Our target was an HTH hxlR-type domain protein from Bacteroidota; proteins of this family are typically DNA-binding transcription regulators. Every structure and binding effect I describe was computed by a model, and none was measured at the bench.

Target sequence: MKTTISCPLHYTMSLIGTKWKPLVLFHLLDGPLRSGVLQKKVPEISNKMFTQTVRELEKDGLVARKVYPVVPPKVEYKLTSRGLSLKDILKGLDQWGENDLKQ

The site combined two kinds of surface. One was a greasy ridge running through Val67, Pro69, Val70, Val71, Pro72 and Pro73, with Val75 nearby. The other was a set of positive charges: Arg34, Arg55, Arg65 and Lys48.

The binder was an 85-residue helical minibinder.

Starting design: SEAEARRLLRIARLSLAALKQGEGEVYDNPAFLEYVAEEIGPEHLDEALELLRILMVIAEEKGEPDYKEEARRVYRKVQAMKAAQ

Structure prediction before any mutation:
Amino acid sequence: MKTTISCPLHYTMSLIGTKWKPLVLFHLLDGPLRSGVLQKKVPEISNKMFTQTVRELEKDGLVARKVYPVVPPKVEYKLTSRGLSLKDILKGLDQWGENDLKQ
Amino acid sequence: SEAEARRLLRIARLSLAALKQGEGEVYDNPAFLEYVAEEIGPEHLDEALELLRILMVIAEEKGEPDYKEEARRVYRKVQAMKAAQ
Repeated sequence: MKTTISCPLHYTMSLIGTKWKPLVLFHLLDGPLRSGVLQKKVPEISNKMFTQTVRELEKDGLVARKVYPVVPPKVEYKLTSRGLSLKDILKGLDQWGENDLKQ
Repeated sequence: SEAEARRLLRIARLSLAALKQGEGEVYDNPAFLEYVAEEIGPEHLDEALELLRILMVIAEEKGEPDYKEEARRVYRKVQAMKAAQ
């Protein structure tokens, strides 16, 4: 894989710099969620985009998939320790948005 | 192990039967079959491909194009895993 990195922020954005990735990460901050529950917490995300988003986050080591081999099967997503290290950043984005919306 | 592979494949067949009856989350079954294919070893990948074909038929019967397309994506991934053997 080749990625031209201009600064550390560019690197960060290469990992989480889409509309959906920070939203998915944010809603996992309080613990694992079933796939359907997680998707519902991100309104308007399509099935295709949700699947792509969690796959990419998993590939980058920010999210882990937990599969329960039962009938019917259950799939959960959770933050890895790397994903959890973004907690203050994600909460800061949420707080900034909350403050800006009050204006 | 061979015993664990057979167990996962049996659960997968039962899970597809449950899905046909309306049980399970929309994308849990393709994700589960992807997991199964990664765990069962190369000698069982033809059975995983068969199960993914069955899943695509179920998705078509249910009128779920995004679900069918996700099952097809997993199918192609498992084909590539087999070809790499």

In its modelled pose, helix 1 laid Leu8, Ile11, Leu14 and Ser15 along the prolines and valines. Helix 2 added Phe32 and Tyr35 there, plus Asp28 facing the target's Arg34 and Glu34 facing its Arg65. On helix 4, Glu70 paired with the target's Arg55. This was our first working design.

## Round 1: E34R/Y35F/E70P

The first round changed two neighbours on helix 2 and one residue on helix 4. The triple variant scored far below the working design, which stayed as it was. Before the change, the binder's Glu34 and Glu70 formed salt bridges with the target's Arg65 and Arg55, while Tyr35 rested on Val67. Afterwards the model could not settle on a binding pose. E34R put a positive charge where the target was already positive, which probably hurt, but the three substitutions can't be separated.

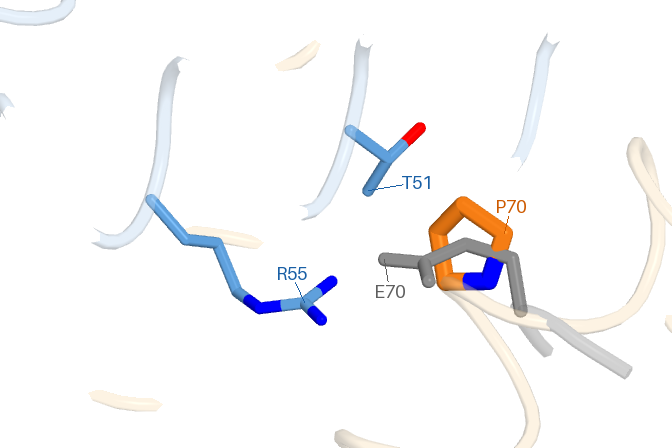
Close-up of E70P laid onto the earlier design's pose, with the old side chain in gray, the new one in orange and the target's Thr51 and Arg55 in blue. Throughout, dashed lines are the polar contacts of just the one model drawn; the text counts only contacts that most of the models share.

## Round 2: L8A

Next came a single substitution on helix 1, trimming a leucine to alanine. It came out far behind in the prediction, and the working design was kept. Leu8 had been sitting against the target's Pro69; Ala8 held no steady contact with the target at all. The likely reason is size: alanine has too little side chain to cover that proline.

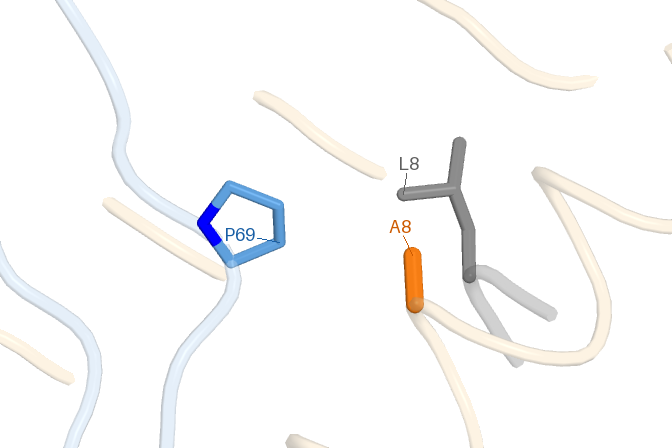
Close-up of L8A beside the target's Pro69.

## Round 3: G24K/F32W/E34Y

This round altered a loop glycine and two helix 2 residues. The combination scored far below the working design, so nothing was carried forward. Gly24 had only grazed the target's Pro72, but Phe32 had covered Val67, Pro69 and Pro73, and Glu34 had held Arg65. No reliable pose came back. E34Y removed the negative charge facing Arg65, a plausible part of the loss, though the larger Trp32 or the new Lys24 may have mattered as much.

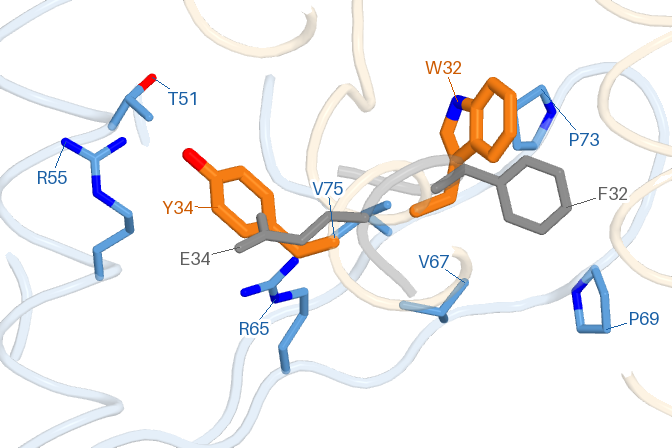
Close-up of F32W and E34Y laid onto the earlier design's pose, with the target's Thr51, Arg55, Arg65, Val67, Pro69, Pro73 and Val75.

## Round 4: E25Y

Here one loop residue just ahead of helix 2 went from glutamate to tyrosine. It came out behind in the prediction, by a plain margin rather than a collapse, and the working design stood. Residue 25 made only slight contact with the target's Arg34 both before and after, while the binder's Asp28 picked up a contact with Pro73. Losing a negative charge near an arginine may account for the drop.

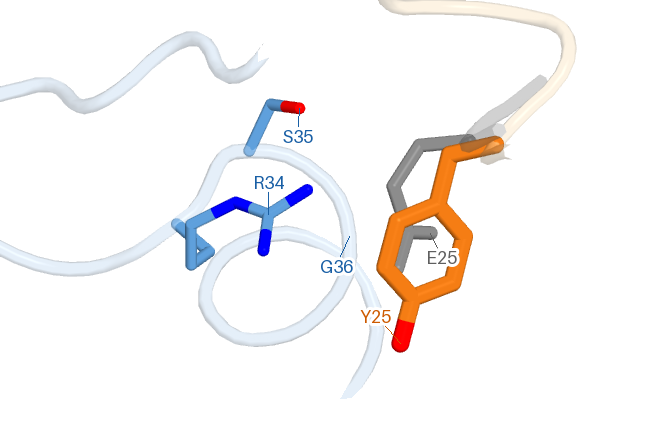
Close-up of E25Y near the target's Arg34, Ser35 and Gly36.

## Round 5: S15V/E23G/Y27L

Three positions moved together: one on helix 1, one in the loop, one on helix 2. The result landed far below the working design, which we kept. Ser15 had rested on the target's Pro73, Glu23 had only brushed Pro72, and Tyr27 had no steady partner. With all three changed, the predicted pose was lost. The contacts don't tell us which substitution was responsible.

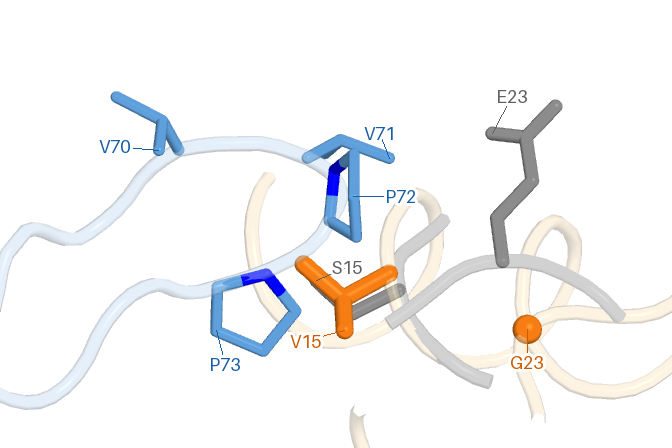
Close-up of S15V and E23G laid onto the earlier design's pose, with the target's Val70, Val71, Pro72 and Pro73.

## Round 6: Y67L

This was a single substitution on helix 4, tyrosine to leucine. It scored above the working design and replaced it. Curiously, residue 67 touched nothing on the target before or after. The changes were elsewhere: the binder's Asp66 moved from the target's Asn47 to Lys48, Glu69 gained a salt bridge with that same lysine, and Asp28 now met Pro73. Those acid-to-lysine contacts suit the charges, but why Leu67 should bring them about is not something the contacts explain.

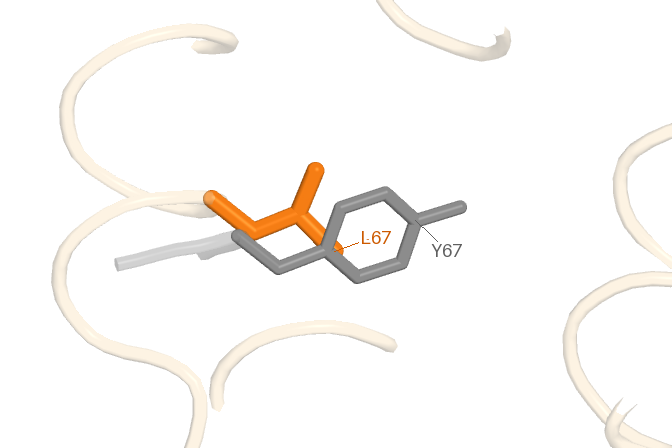
Close-up of Y67L, where no target residue lies close enough to be drawn.

## Round 7: E70Q

Starting from the Leu67 design, helix 4 took one substitution that kept the side chain's size but removed its charge. The variant came out far behind in the prediction, and the working design was unchanged. Glu70 had bridged to the target's Arg55 and rested on Thr51; Gln70 made only faint contact with Asn47 and Thr51. The binder's Arg73 and Asp66 also lost their contacts with Arg55 and Lys48, although Glu38 gained a salt bridge with Arg65. A neutral glutamine cannot replace the charge pairing with Arg55, which is the likeliest reason.

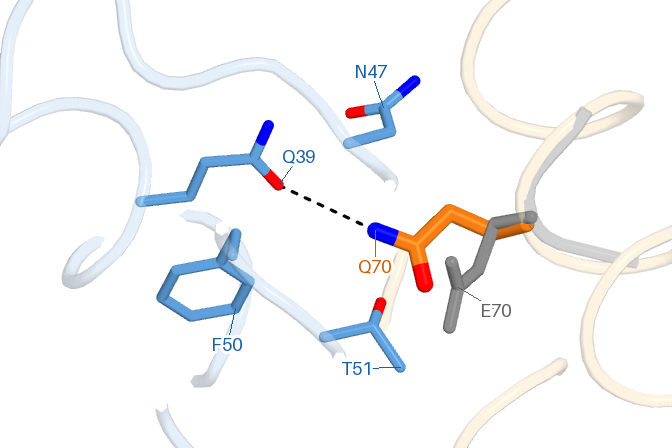
Close-up of E70Q, with the old binder laid onto the new pose and the target's Gln39, Asn47, Phe50 and Thr51 drawn.

## Round 8: G24T/Y35A/E70P

One loop residue, one on helix 2 and one on helix 4 changed at once. The trio scored far below the working design and was dropped. Tyr35 had covered the target's Val67, and Glu70 had held Arg55; the model found no dependable pose without them. Proline carries no charge, so the Arg55 pairing could not survive, and that probably contributed. Y35A also stripped away a large side chain, so the blame stays shared.

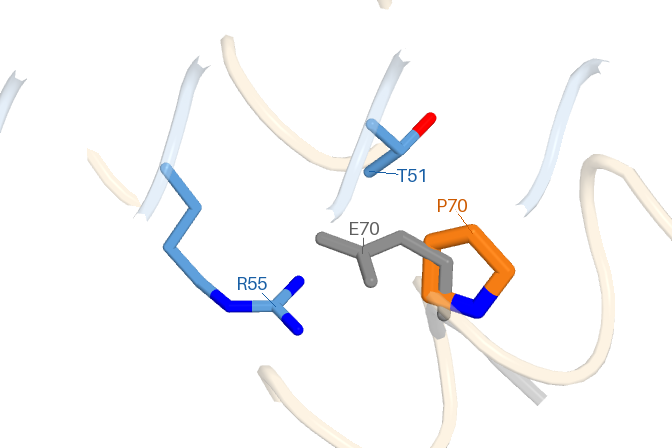
Close-up of E70P laid onto the earlier design's pose, with the target's Thr51 and Arg55.

## Round 9: L14Q/Y35K/D66E

This set touched helices 1, 2 and 4. In the prediction it fell far behind, leaving the working design in place. Leu14 had rested on the target's Val71, Tyr35 on Val67 and Asp66 on Lys48, and no trustworthy pose remained to show what replaced them. Y35K set a charged group against a greasy valine, a poor match on general grounds, but the other two substitutions could also have contributed.

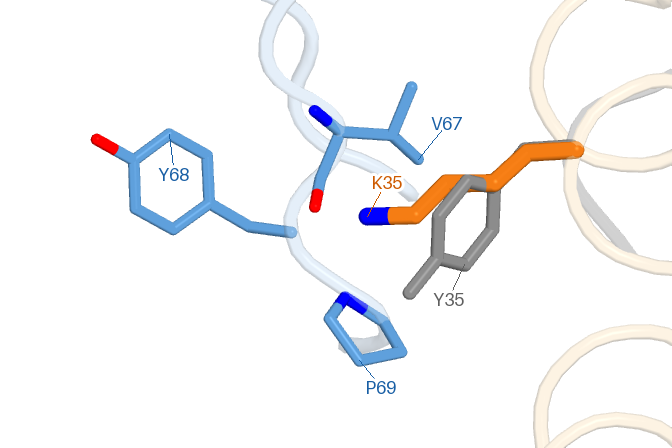
Close-up of Y35K laid onto the earlier design's pose, with the target's Val67, Tyr68 and Pro69.

## Round 10: S15V/E23M/E25Q

The helix 1 serine became valine again, this time alongside two loop substitutions that each removed a negative charge. Once more the variant scored far below the working design, which went forward untouched. Ser15 had met the target's Pro73, while Glu23 and Glu25 had made only light contact, with Pro72 and with Arg34, Ser35 and Gly36 respectively. The predicted pose was not reliable. Less negative charge near Arg34 may have played a part, but the contacts can't single it out.

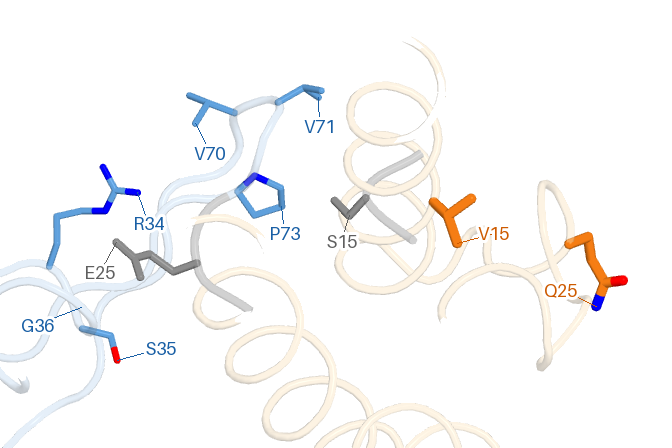
Close-up of S15V and E25Q, with the target's Arg34, Ser35, Gly36, Val70, Val71 and Pro73.

## Round 11: S15A/A31M/F32L

One helix 1 residue and two adjacent helix 2 residues were swapped, all for hydrophobic side chains. The trio came out ahead in the prediction and became the working design. Ala15 kept the contact with the target's Pro73. Met31 reached Arg55, Arg65 and Val75, where Ala31 had met only Arg65. Leu32 held Pro69 and Pro73 but gave up Val67. Around them, Glu34 added a salt bridge with Arg55 and Tyr35 a contact with Pro69, while Asp28 lost a side-chain hydrogen bond to the backbone of Val75. The longer Met31 offers a reasonable explanation, yet the three were never tested apart.

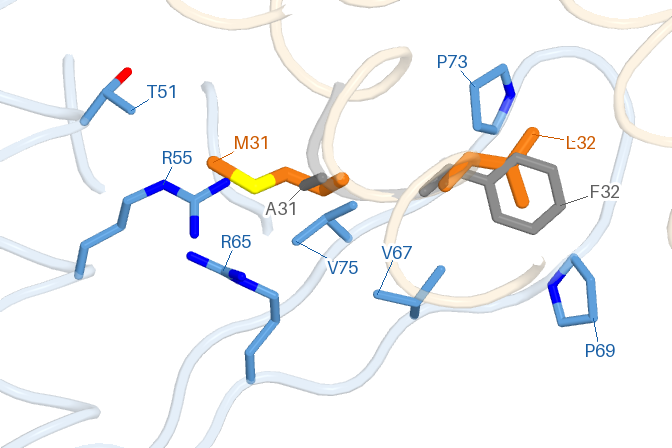
Close-up of F32L and A31M, with the target's Thr51, Arg55, Arg65, Val67, Pro69, Pro73 and Val75.

## Round 12: A15T

With Ala15 now in place, it alone was changed to threonine. The variant scored far below the working design, so Ala15 stayed. Thr15 still touched the target's Pro73, but Asn29 lost its contact there, and Asp66 and Glu69 lost theirs with Lys48. Threonine is bulkier than either alanine or the original serine, so crowding is a fair guess.

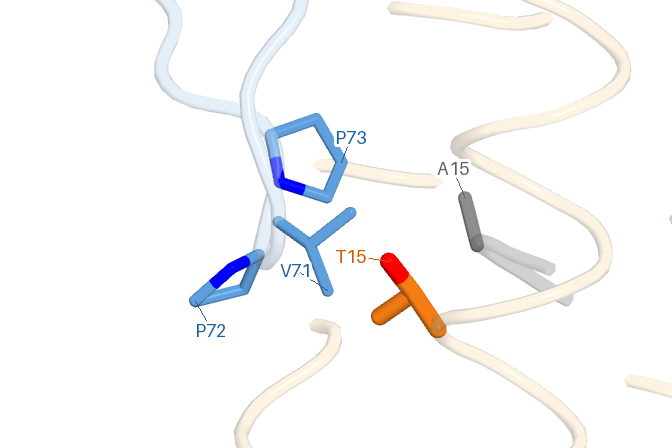
Close-up of A15T, with the target's Val71, Pro72 and Pro73.

## Round 13: L32A

The new helix 2 leucine was then cut back to alanine. It finished far behind in the prediction, and Leu32 was retained. Leu32 had covered the target's Pro69 and Pro73; with Ala32 the model no longer produced a firm pose. As with Leu8, the small side chain probably left the prolines uncovered.

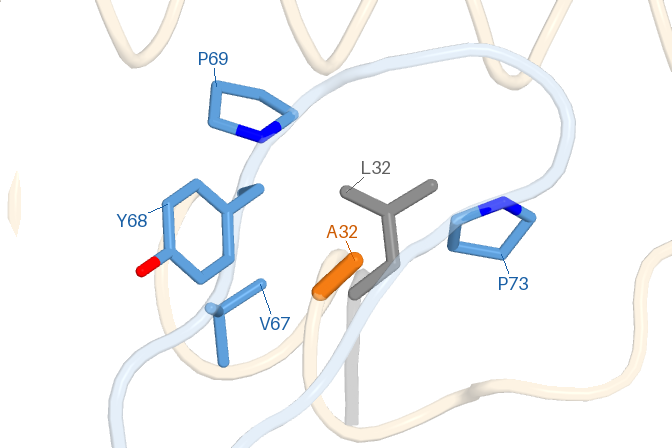
Close-up of L32A laid onto the earlier design's pose, with the target's Val67, Tyr68, Pro69 and Pro73.

## Round 14: L14E/A17V/E39Q

Two helix 1 residues and one on helix 2 changed together. The outcome was level with the working design, which we kept. Glu14 rested on the target's Val71 just as Leu14 had, and positions 17 and 39 had no steady target contact either way. The preserved Val71 contact fits the flat result.

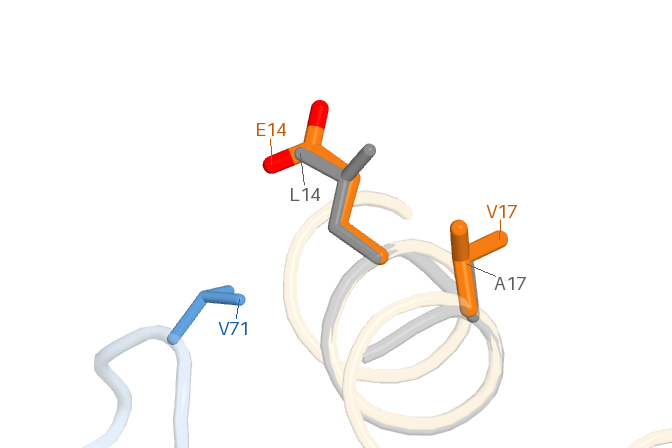
Close-up of L14E and A17V, with the target's Val71.

## Round 15: L14E/A17V/V57A

The same helix 1 pair returned, now with a helix 3 substitution. Again there was essentially no difference in the prediction, and nothing was carried forward. Glu14 held the contact with the target's Val71, while residues 17 and 57 stayed clear of the target, in keeping with their small effect.

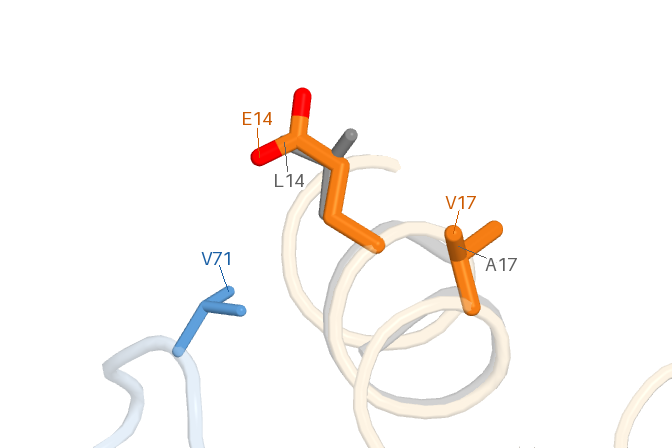
Close-up of L14E and A17V in the variant that also carried V57A, with the target's Val71.

## Round 16: A17V

This time the helix 1 valine was tested alone. It scored about even with the working design, and Ala17 remained. Neither side chain had a steady contact with the target, so a neutral result is unsurprising.

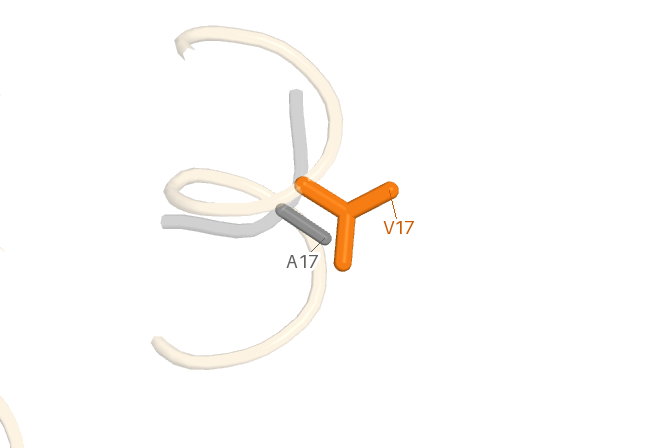
Close-up of A17V alone, with no target residue near enough to be drawn.

## Round 17: A17V/E39Q/A48V

Val17 was joined by substitutions on helices 2 and 3. The prediction barely moved, and the working design continued unchanged. None of the three positions steadily touched the target, before or after, which is consistent with the tie.

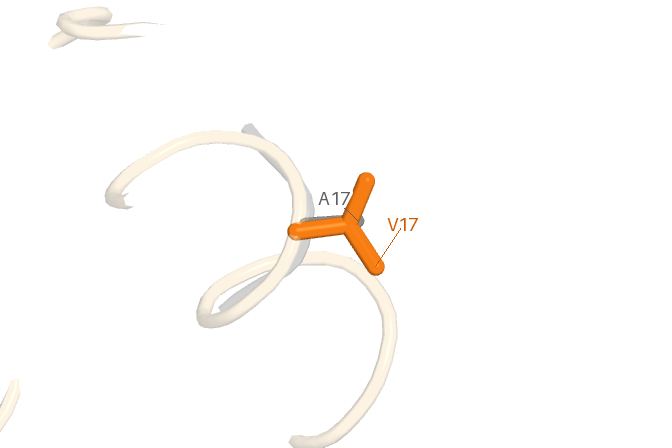
Close-up of A17V in the variant that also carried E39Q and A48V, with no target residue near enough to be drawn.

## Round 18: L14K/A15D/D28E

Two adjacent helix 1 residues and the helix 2 aspartate were replaced. The variant scored far below the working design and was set aside. Asp28 had paired with the target's Arg34, hydrogen-bonded to Ser35 and touched Pro73 and Val75; Leu14 had rested on Val71 and Ala15 on Pro73. No convincing pose survived. A15D placed a charge against a greasy proline, a likely handicap, but D28E and L14K were changed too.

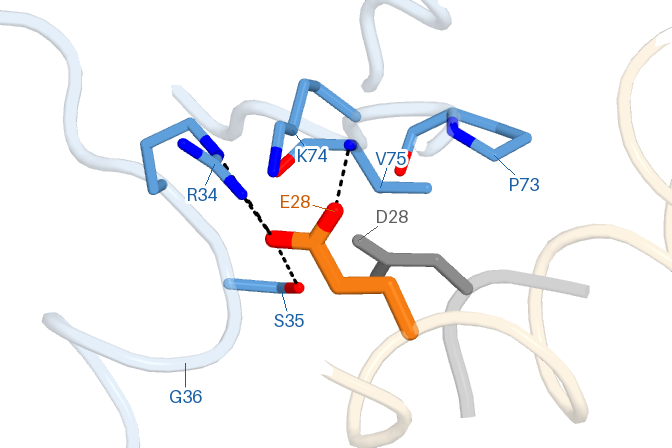
Close-up of D28E, with the target's Arg34, Ser35, Gly36, Pro73, Lys74 and Val75.

## Round 19: L14E

Here glutamate at helix 1 position 14 was tried by itself. It matched the working design in the prediction without passing it, so Leu14 stayed. Both side chains rested on the target's Val71, and that shared contact probably explains the tie.

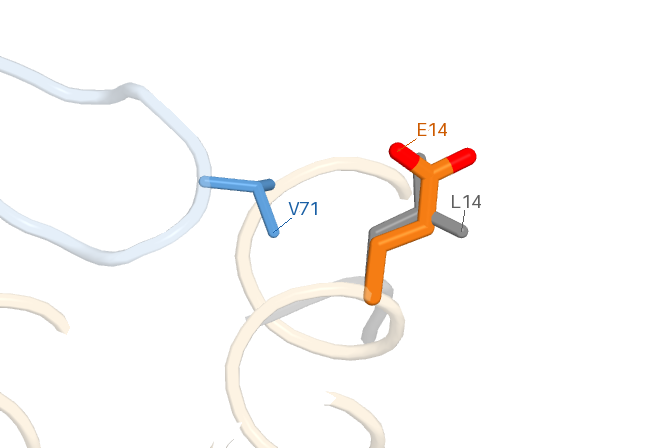
Close-up of L14E alone, with the target's Val71.

## What this target wants

The best design overall was the working design from round 11, carrying Y67L/S15A/A31M/F32L. It was predicted to be far better than the start.

Final design: SEAEARRLLRIARLALAALKQGEGEVYDNPMLLEYVAEEIGPEHLDEALELLRILMVIAEEKGEPDLKEEARRVYRKVQAMKAAQ

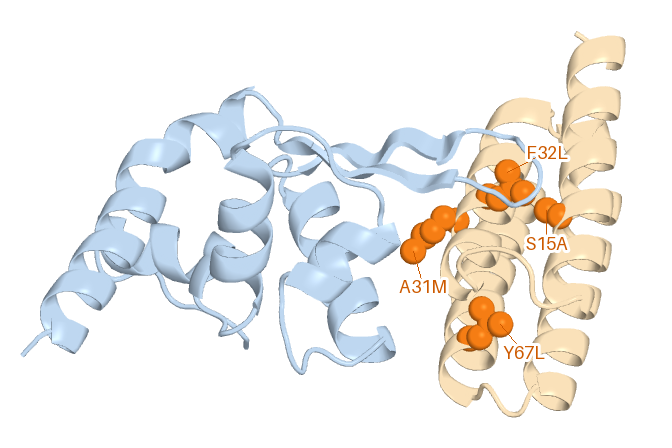
The whole final complex, with the target in pale blue, the binder in pale orange and the side chains that differ from the start as orange spheres.

The predictions favored a binder that covers the target's proline and valine ridge with well-sized hydrophobic side chains and meets its positive charges with acids. On the ridge, Leu8 and Leu32 mattered most clearly: cutting either to alanine was costly. Position 15, against Pro73, favored something small. Alanine served well there and threonine alone did not; valine and aspartate appeared only in losing combinations. Position 14 accepted leucine or glutamate equally, while lysine and glutamine were tried only alongside other changes.

For the charges, Glu70 opposite the target's Arg55 had the strongest support, since even glutamine fell far behind. Keeping Glu25 near Arg34 was also favored over tyrosine. Asp28, Glu34 and Tyr35 made sensible contacts, but every replacement there came in a group, so their individual worth is unproven. Met31 arrived in a winning group and carries the same doubt.

Away from the interface, Leu67 helped for reasons the contacts don't show, and Val17 changed nothing. What to avoid, on these predictions, is shrinking the leucines over Pro69, adding bulk at position 15, or neutralizing the acid that faces Arg55.